Biochemist: The target is a bacterial methylmalonyl-CoA epimerase, with this sequence: MLGQLNHVAIAVPNVREAGEMYRTKFGAKVSDAVPQPDHGVTTVFVDLGNTKLELLEPLGENSPIAGFLAKNPRGGIHHVCIEVDDIDAACEQVTSEGITITGTGKPRVGAHGKPVVFLHPKDLYGTLVELEQA

The starting design is a 79-residue minibinder: QESEEFSEARLRREFEALGDDVERRKRALERLLSRARTARQRRRALRILFQTMGWMSFPGYADFKELYARAARRAARNQ

Co-folded model of the target and the binder:
């Protein structure tokens, strides 16, 4: 069921600084910063050709990554996103294997306009995994 | 006089006891928002929910914001 790695999300204190570091020190292709107030983050993508890094900075008072950065003030990998061909079938499969889907347990449209679910890290060796409809 | 139910200390204890369980936190937030009498109480409940949840607030963020927005709209219509 698992397809391509869509992105690795990295929480950082400042996406413009982190993006500029990737652009200048690694020569990477880096997007503009895009505020996403409905999701409480500002994003910058580092395009690697075969996947992308999604740099995340808190936006607003109740950002969903503020707590992560409080415990990891220099930043860190927040989650990975893997594409699936059929999100509903993937949800059935992972549930049958005893893997906990977080939140409502059902797909909802994510920041990239596709249905997504998140899998609880307790079942995945401490890794927060997002499954996204390809 | 701020209601004891909406004090910083009481809200932190309530949400911390729920751990990272998104569904239990949604039910707790919904209950608190239905009982809130002021915009300050609603804002405080949401802020403390996120401050105490950490990593798992990311998967639940949209759900919590929707609950808050509905409660705020309901309060505005009743004012």
């Amino acid at each position: 069921m698992l397809g391509q790695l869509n992105h690795v999300a990295i929480a950082v204190p400042n996406v413009r600084e982190a993006g500029e570091m990737y652009r200048t020190k690694f020569g990477a292709k880096v997007s503009d910063a895009v505020p996403q107030p409905d999701h409480g983050v500002t994003t910058v993508f580092v395009d690697l050709g075969n996947t992308k890094l999604e740099l995340l900075e808190p936006l607003g008072e109740n950002s969903p990554i503020a707590g992560f950065l409080a415990k990891n003030p220099r930043g860190g990998i927040h989650h990975v996103c893997i594409e699936v061909d059929d999100i509903d079938a993937a949800c059935e499969q992972v549930t049958s294997e005893g893997i906990t889907i977080t939140g409502t347990g059902k797909p909802r449209v994510g920041a990239h306009g596709k249905p997504v679910v998140f899998l609880h890290p307790k079942d995945l060796y401490g890794t927060l995994v997002e499954l996204e409809q390809a | 006089q701020e209601s004891e139910e909406f004090s910083e200390a009481r809200l932190r204890r309530e949400f911390e006891a729920l751990g990272d369980d998104v569904e239990r936190r949604k039910r707790a937030l919904e209950r608190l928002l239905s009982r809130a009498r002021t915009a300050r109480q609603r804002r405080r409940a949401l802020r403390i929910l996120f401050q105490t949840m950490g990593w798992m607030s990311f998967p639940g963020y949209a759900d919590f914001k929707e609950l808050y927005a509905r409660a705020a709209r309901r309060a505005a219509r009743n004012q």

Where do they meet?

Structural biologist: Mostly along the binder's fourth helix. Its W55, M56, F58 and P59 lie against a largely nonpolar target surface that includes P64, F68, H78, T102, F118, P121 and L128. Binder D63 and E66 form salt bridges with target R108. All the structures and binding outcomes we discuss are computed, not measured.

Biochemist: What does F58L do in the first trial?

Structural biologist: It is predicted to strengthen binding greatly, and becomes the running best. In helix 4, phenylalanine touches target L56, P64, I65, H78, H79 and F118. Leucine keeps only P64, H78 and F118, but adds a hydrogen bond between its backbone and that of target P64. A smaller hydrophobic side chain may let the helix seat better.

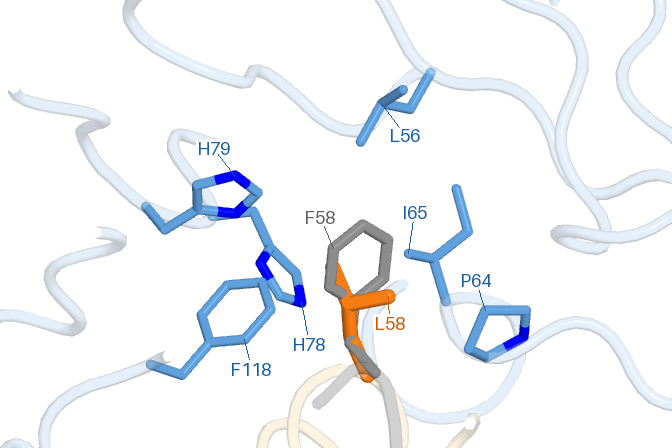
F58L is shown with the old side chain gray, the new one orange, and target L56, P64, I65, H78, H79 and F118 blue. These views use one predicted model apiece and draw its polar contacts as dashes; some don't hold up in repeat predictions, and the text doesn't count them.

Biochemist: With L58 carried forward, how does F50L/P59G fare?

Structural biologist: That variant is far less likely to bind, by the model, and has no reliable placement. In the running best, F50 in helix 3 meets target N62, while P59 in helix 4 rests on target T102, F118 and L128. Glycine removes that ring and loosens the backbone, though either mutation could be responsible.

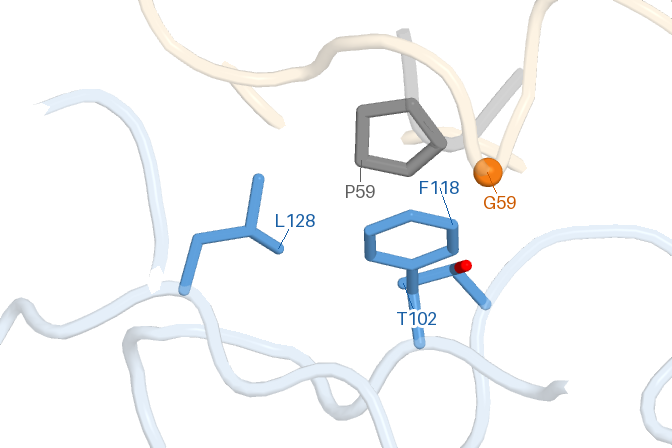
P59G is shown beside target T102, F118 and L128.

Biochemist: And P59A alone?

Structural biologist: It is predicted to be strongly deleterious. No dependable complex emerges, but alanine's methyl group probably cannot replace the proline ring against target T102, F118 and L128. Proline's fixed backbone geometry may matter too.

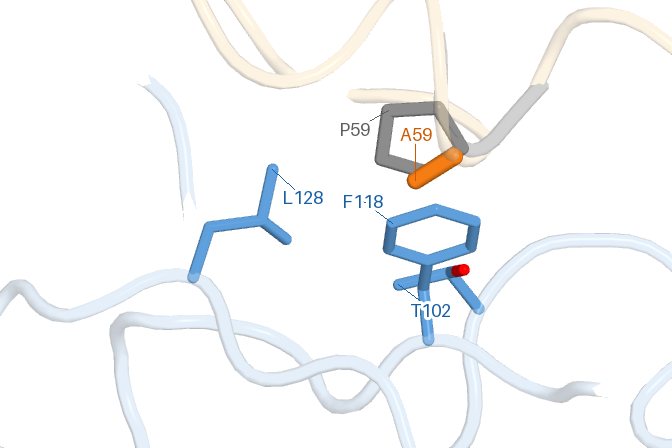
Target T102, F118 and L128 surround the P59A mutation.

Biochemist: What about F50L/L58W?

Structural biologist: The pair is computed to be unfavorable. Binder L50 still meets target N62, and W58 reaches target V41, L56, I65 and H79 as well as leucine's partners. However, the backbone bond from position 58 to target P64 disappears, binder P59 leaves target L128, and binder D63 loses a hydrogen bond to target T104. The bulky ring may displace the helix, although its effect isn't separated from F50L.

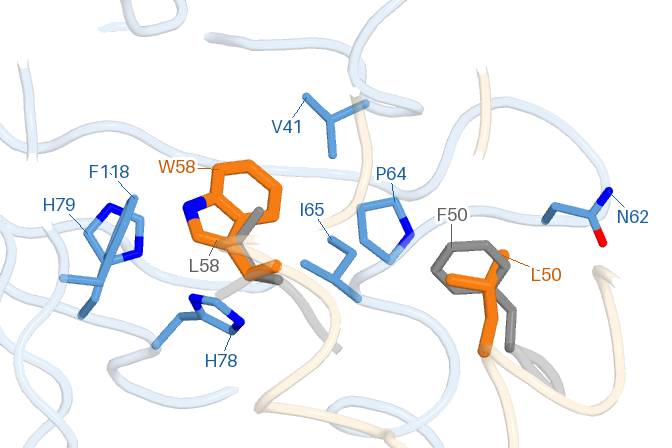
F50L/L58W is shown with target V41, N62, P64, I65, H78, H79 and F118.

Biochemist: How does S57G compare with the running best?

Structural biologist: It is predicted to be neutral, so serine stays. Glycine gives up this helix 4 residue's hydrogen bond to the target P64 backbone and only grazes that proline. Meanwhile, binder R47 and F50 gain backbone hydrogen bonds with target N62 and G67, respectively, which may offset the loss.

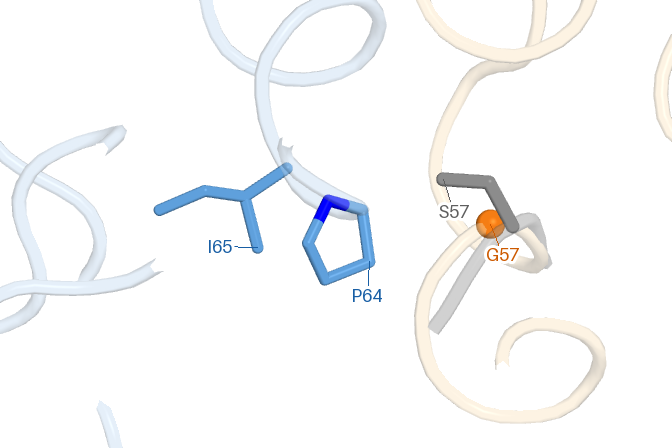
S57G appears next to target P64 and I65.

Biochemist: What happens with S57M/L58E?

Structural biologist: Binding is predicted to weaken sharply, and the model cannot place the binder with confidence. Glutamate would put a charge where leucine meets target P64, H78 and F118, and burying a charge is usually costly. Methionine also replaces a small residue beside target P64, so both may contribute.

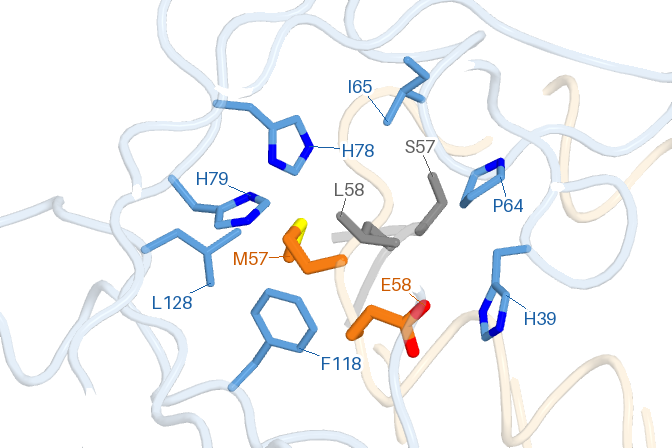
S57M/L58E is laid onto the earlier design's pose, near target P64, I65, H78 and F118.

Biochemist: And M56S?

Structural biologist: It is computed to be highly unfavorable. Methionine extends from helix 4 to target T102, H120 and P121. The serine variant has no trustworthy bound structure, but a short polar side chain presumably leaves that patch uncovered.

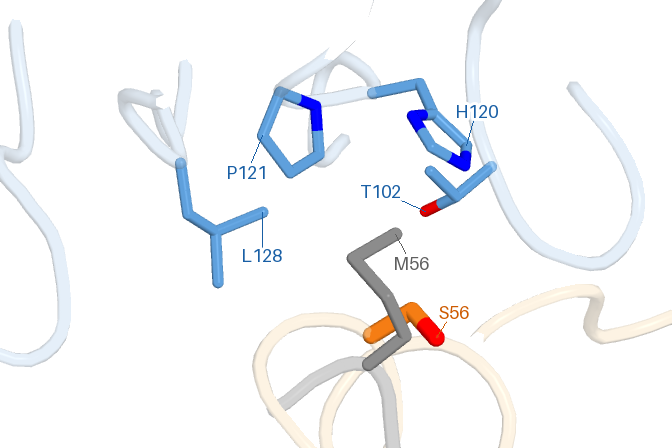
M56S is shown with target T102, H120, P121 and L128.

Biochemist: What does P59N give?

Structural biologist: A design much less likely to bind, by the model, with no settled position on the target. Asparagine is larger than alanine, but its polar amide seems a poor substitute for a nonpolar ring against target F118 and L128.

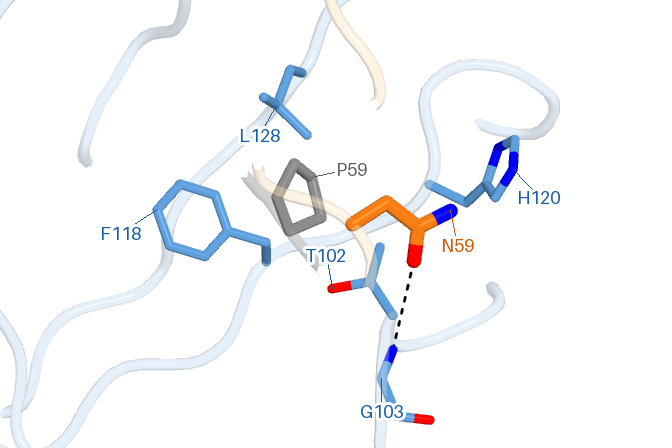
P59N appears among target T102, G103, F118, H120 and L128.

Biochemist: How about K26F, in helix 2?

Structural biologist: It is predicted to weaken binding greatly. Lysine only brushes target G103 and T104, and phenylalanine makes no consistent target contact. Binder D63 loses its hydrogen bond to target T104, while binder V22 gains contact with target G103. These small shifts don't explain so large an effect.

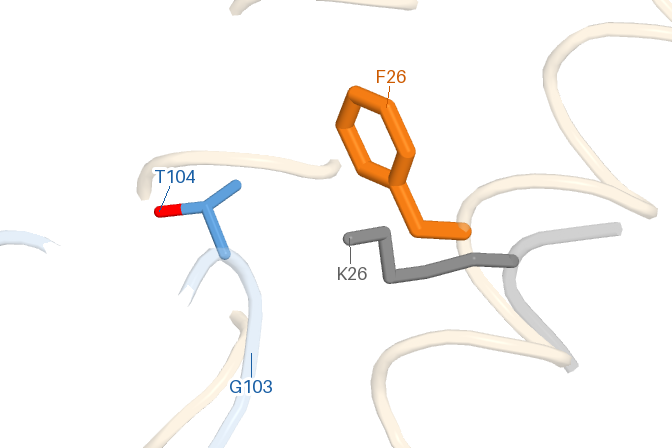
K26F is shown with target G103 and T104.

Biochemist: What is the outcome for M53Q/P59A?

Structural biologist: The combination is predicted to be strongly deleterious, and yields no convincing complex. Binder M53, in a loop, makes only glancing contact with target G67. P59A alone already carries a large penalty, so this trial says little about glutamine.

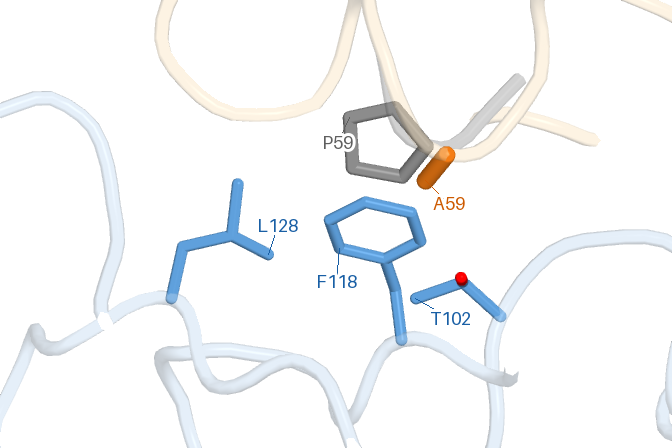
The P59A mutation of this pair is shown against target T102, F118 and L128.

Biochemist: And S57M/D63E?

Structural biologist: By the model, this variant is far less likely to bind, and its placement is uncertain. In helix 4, D63 lies against target G103 and T104, hydrogen-bonds to the T104 backbone and pairs with target R108. Glutamate keeps the charge but may be too long for that arrangement. Equally, methionine may crowd target P64.

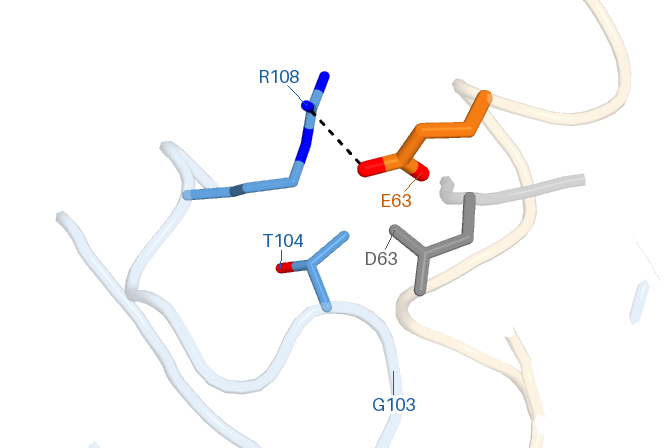
D63E is shown beside target G103, T104 and R108.

Biochemist: How does P59T do?

Structural biologist: It is computed to be very unfavorable. Threonine keeps target T102 and F118 but misses L128. The hydrogen bonds from binder L58 to target P64 and binder D63 to target T104 also vanish. Together with the other substitutions here, that suggests proline both fills the site and shapes the surrounding backbone.

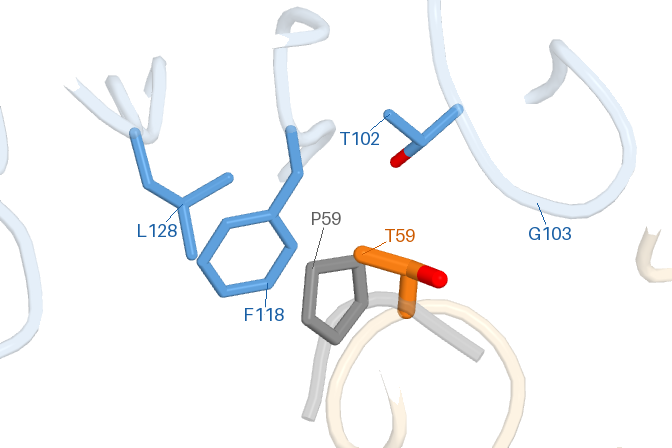
P59T appears with target T102, G103, F118 and L128.

Biochemist: What about W55N?

Structural biologist: A large weakening of binding is predicted. From helix 4, asparagine still touches target F68, H78 and L128 and hydrogen-bonds to the H78 backbone, but loses target P121. Binder L58 and D63 again lose their hydrogen bonds. A small polar group probably gains little from this greasy surface.

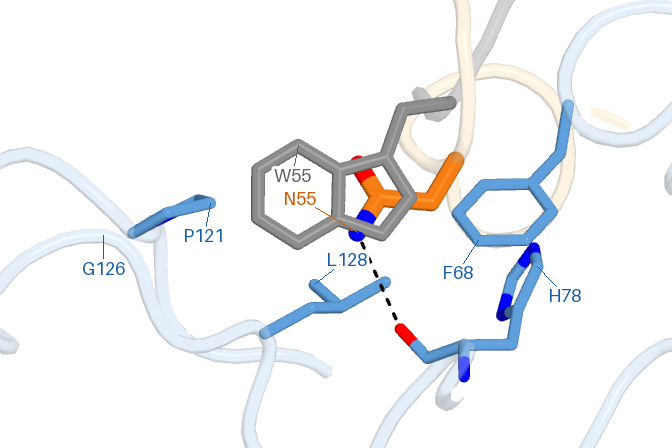
W55N is shown among target F68, H78, P121 and L128.

Biochemist: And R31E/D63F?

Structural biologist: That pair is predicted to be highly deleterious, with no reliable bound arrangement. Binder R31, in helix 2, has no lasting target contact, though reversing its charge could disturb the binder itself. Phenylalanine at 63 cannot form the salt bridge to target R108, a plausible cause that this trial doesn't isolate.

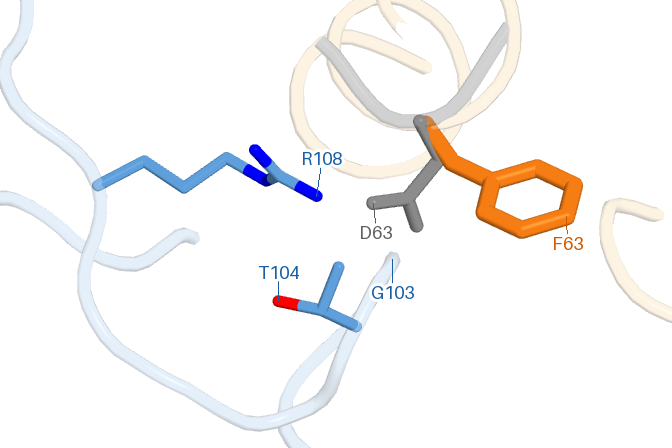
D63F is laid onto the earlier design's pose beside target G103, T104 and R108.

Biochemist: What does A62E do?

Structural biologist: It is computed to be unfavorable. Alanine in helix 4 touches target R108; glutamate retains that contact and adds a hydrogen bond to target H39. The contacts don't account for the result, although stripping water from a carboxylate may cost more than the bond repays.

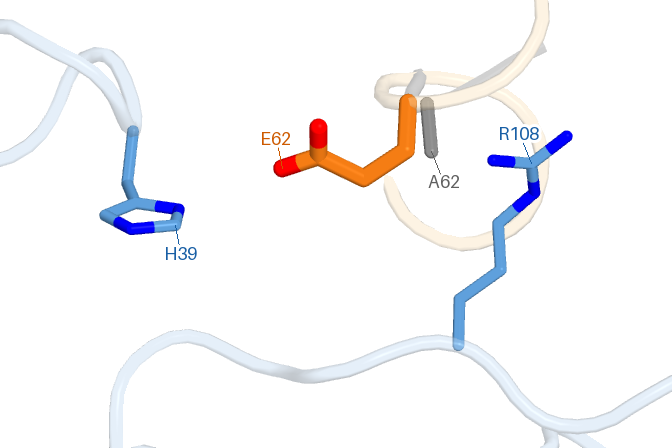
A62E is shown with target H39 and R108.

Biochemist: How does S57G/L58I fare?

Structural biologist: It is predicted to be beneficial, and both mutations enter the running best. Isoleucine keeps target P64, H78 and F118 and adds I65. Both positions lose their hydrogen bonds to target P64, while binder R47 and F50 gain the backbone bonds seen with S57G. Since that mutation alone is neutral, isoleucine's shape probably supplies the gain, though it may depend on the neighboring glycine.

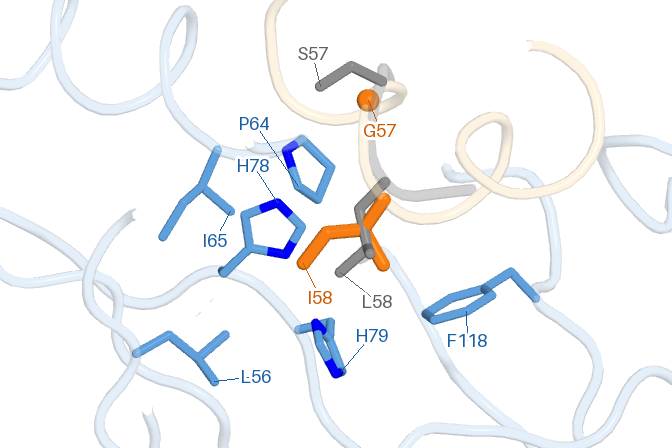
S57G/L58I appears with target L56, P64, I65, H78, H79 and F118.

Biochemist: From there, what about W55H/G57F?

Structural biologist: The variant is much less likely to bind, by the model, and cannot be placed reliably. Histidine offers target F68 and H78 a smaller, more polar ring, while phenylalanine adds bulk where glycine just skims target P64. Either change could do the damage.

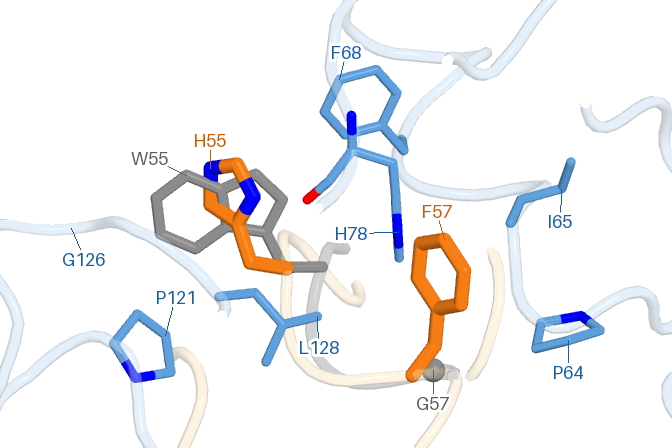
W55H/G57F is shown near target P64, I65, F68, H78 and L128.

Biochemist: And W55I?

Structural biologist: It is predicted to strengthen binding, and is carried forward. In the S57G/L58I design, tryptophan touches only target F68 and H78. Isoleucine keeps both, preserves the backbone hydrogen bond with H78 and adds target L128. Asparagine reaches the same partners in the earlier background, so nonpolar character seems more important than size.

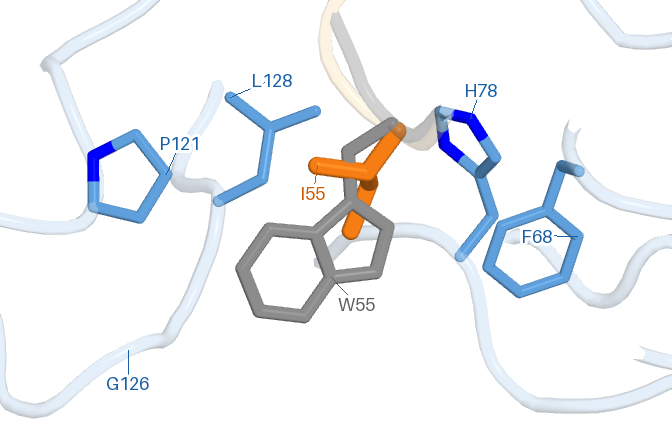
W55I is shown among target F68, H78, P121 and L128.

Biochemist: Which design is best overall?

Structural biologist: The one carrying W55I/S57G/F58I, which by the model is far more likely to bind than the start and has a confidently predicted interface. Its sequence is: QESEEFSEARLRREFEALGDDVERRKRALERLLSRARTARQRRRALRILFQTMGIMGIPGYADFKELYARAARRAARNQ

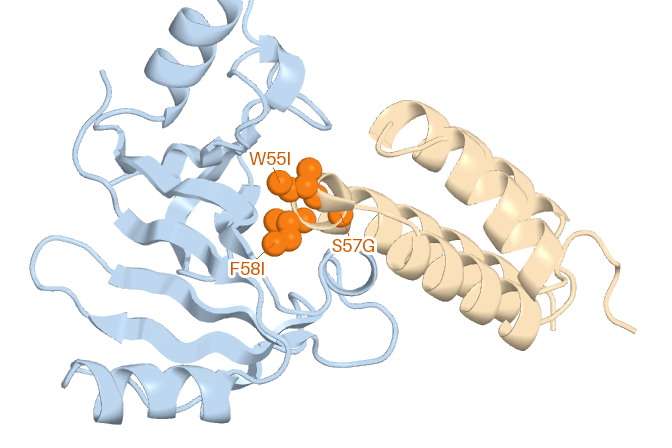
The whole final complex is shown with the target pale blue, the binder pale orange, and side chains that differ from the start as orange spheres.

Biochemist: So what does this target want from a binder?

Structural biologist: The predictions favor a closely fitting hydrophobic face on helix 4. That means branched aliphatic side chains at binder position 55, against target F68, H78 and L128, and at 58, against target P64, I65, H78 and F118. They favor keeping binder M56 on target T102, H120 and P121, and especially binder P59 on target T102, F118 and L128, where every replacement tried fares much worse.

Around that core, they favor glycine or serine at binder position 57 and aspartate at 63 facing target R108, although the evidence against alternatives comes from paired mutations. Alanine is preferred to glutamate at 62, and lysine to phenylalanine at 26. They argue against polar side chains in the core and large aromatics at 58, and against assuming that an extra contact or hydrogen bond makes a better design.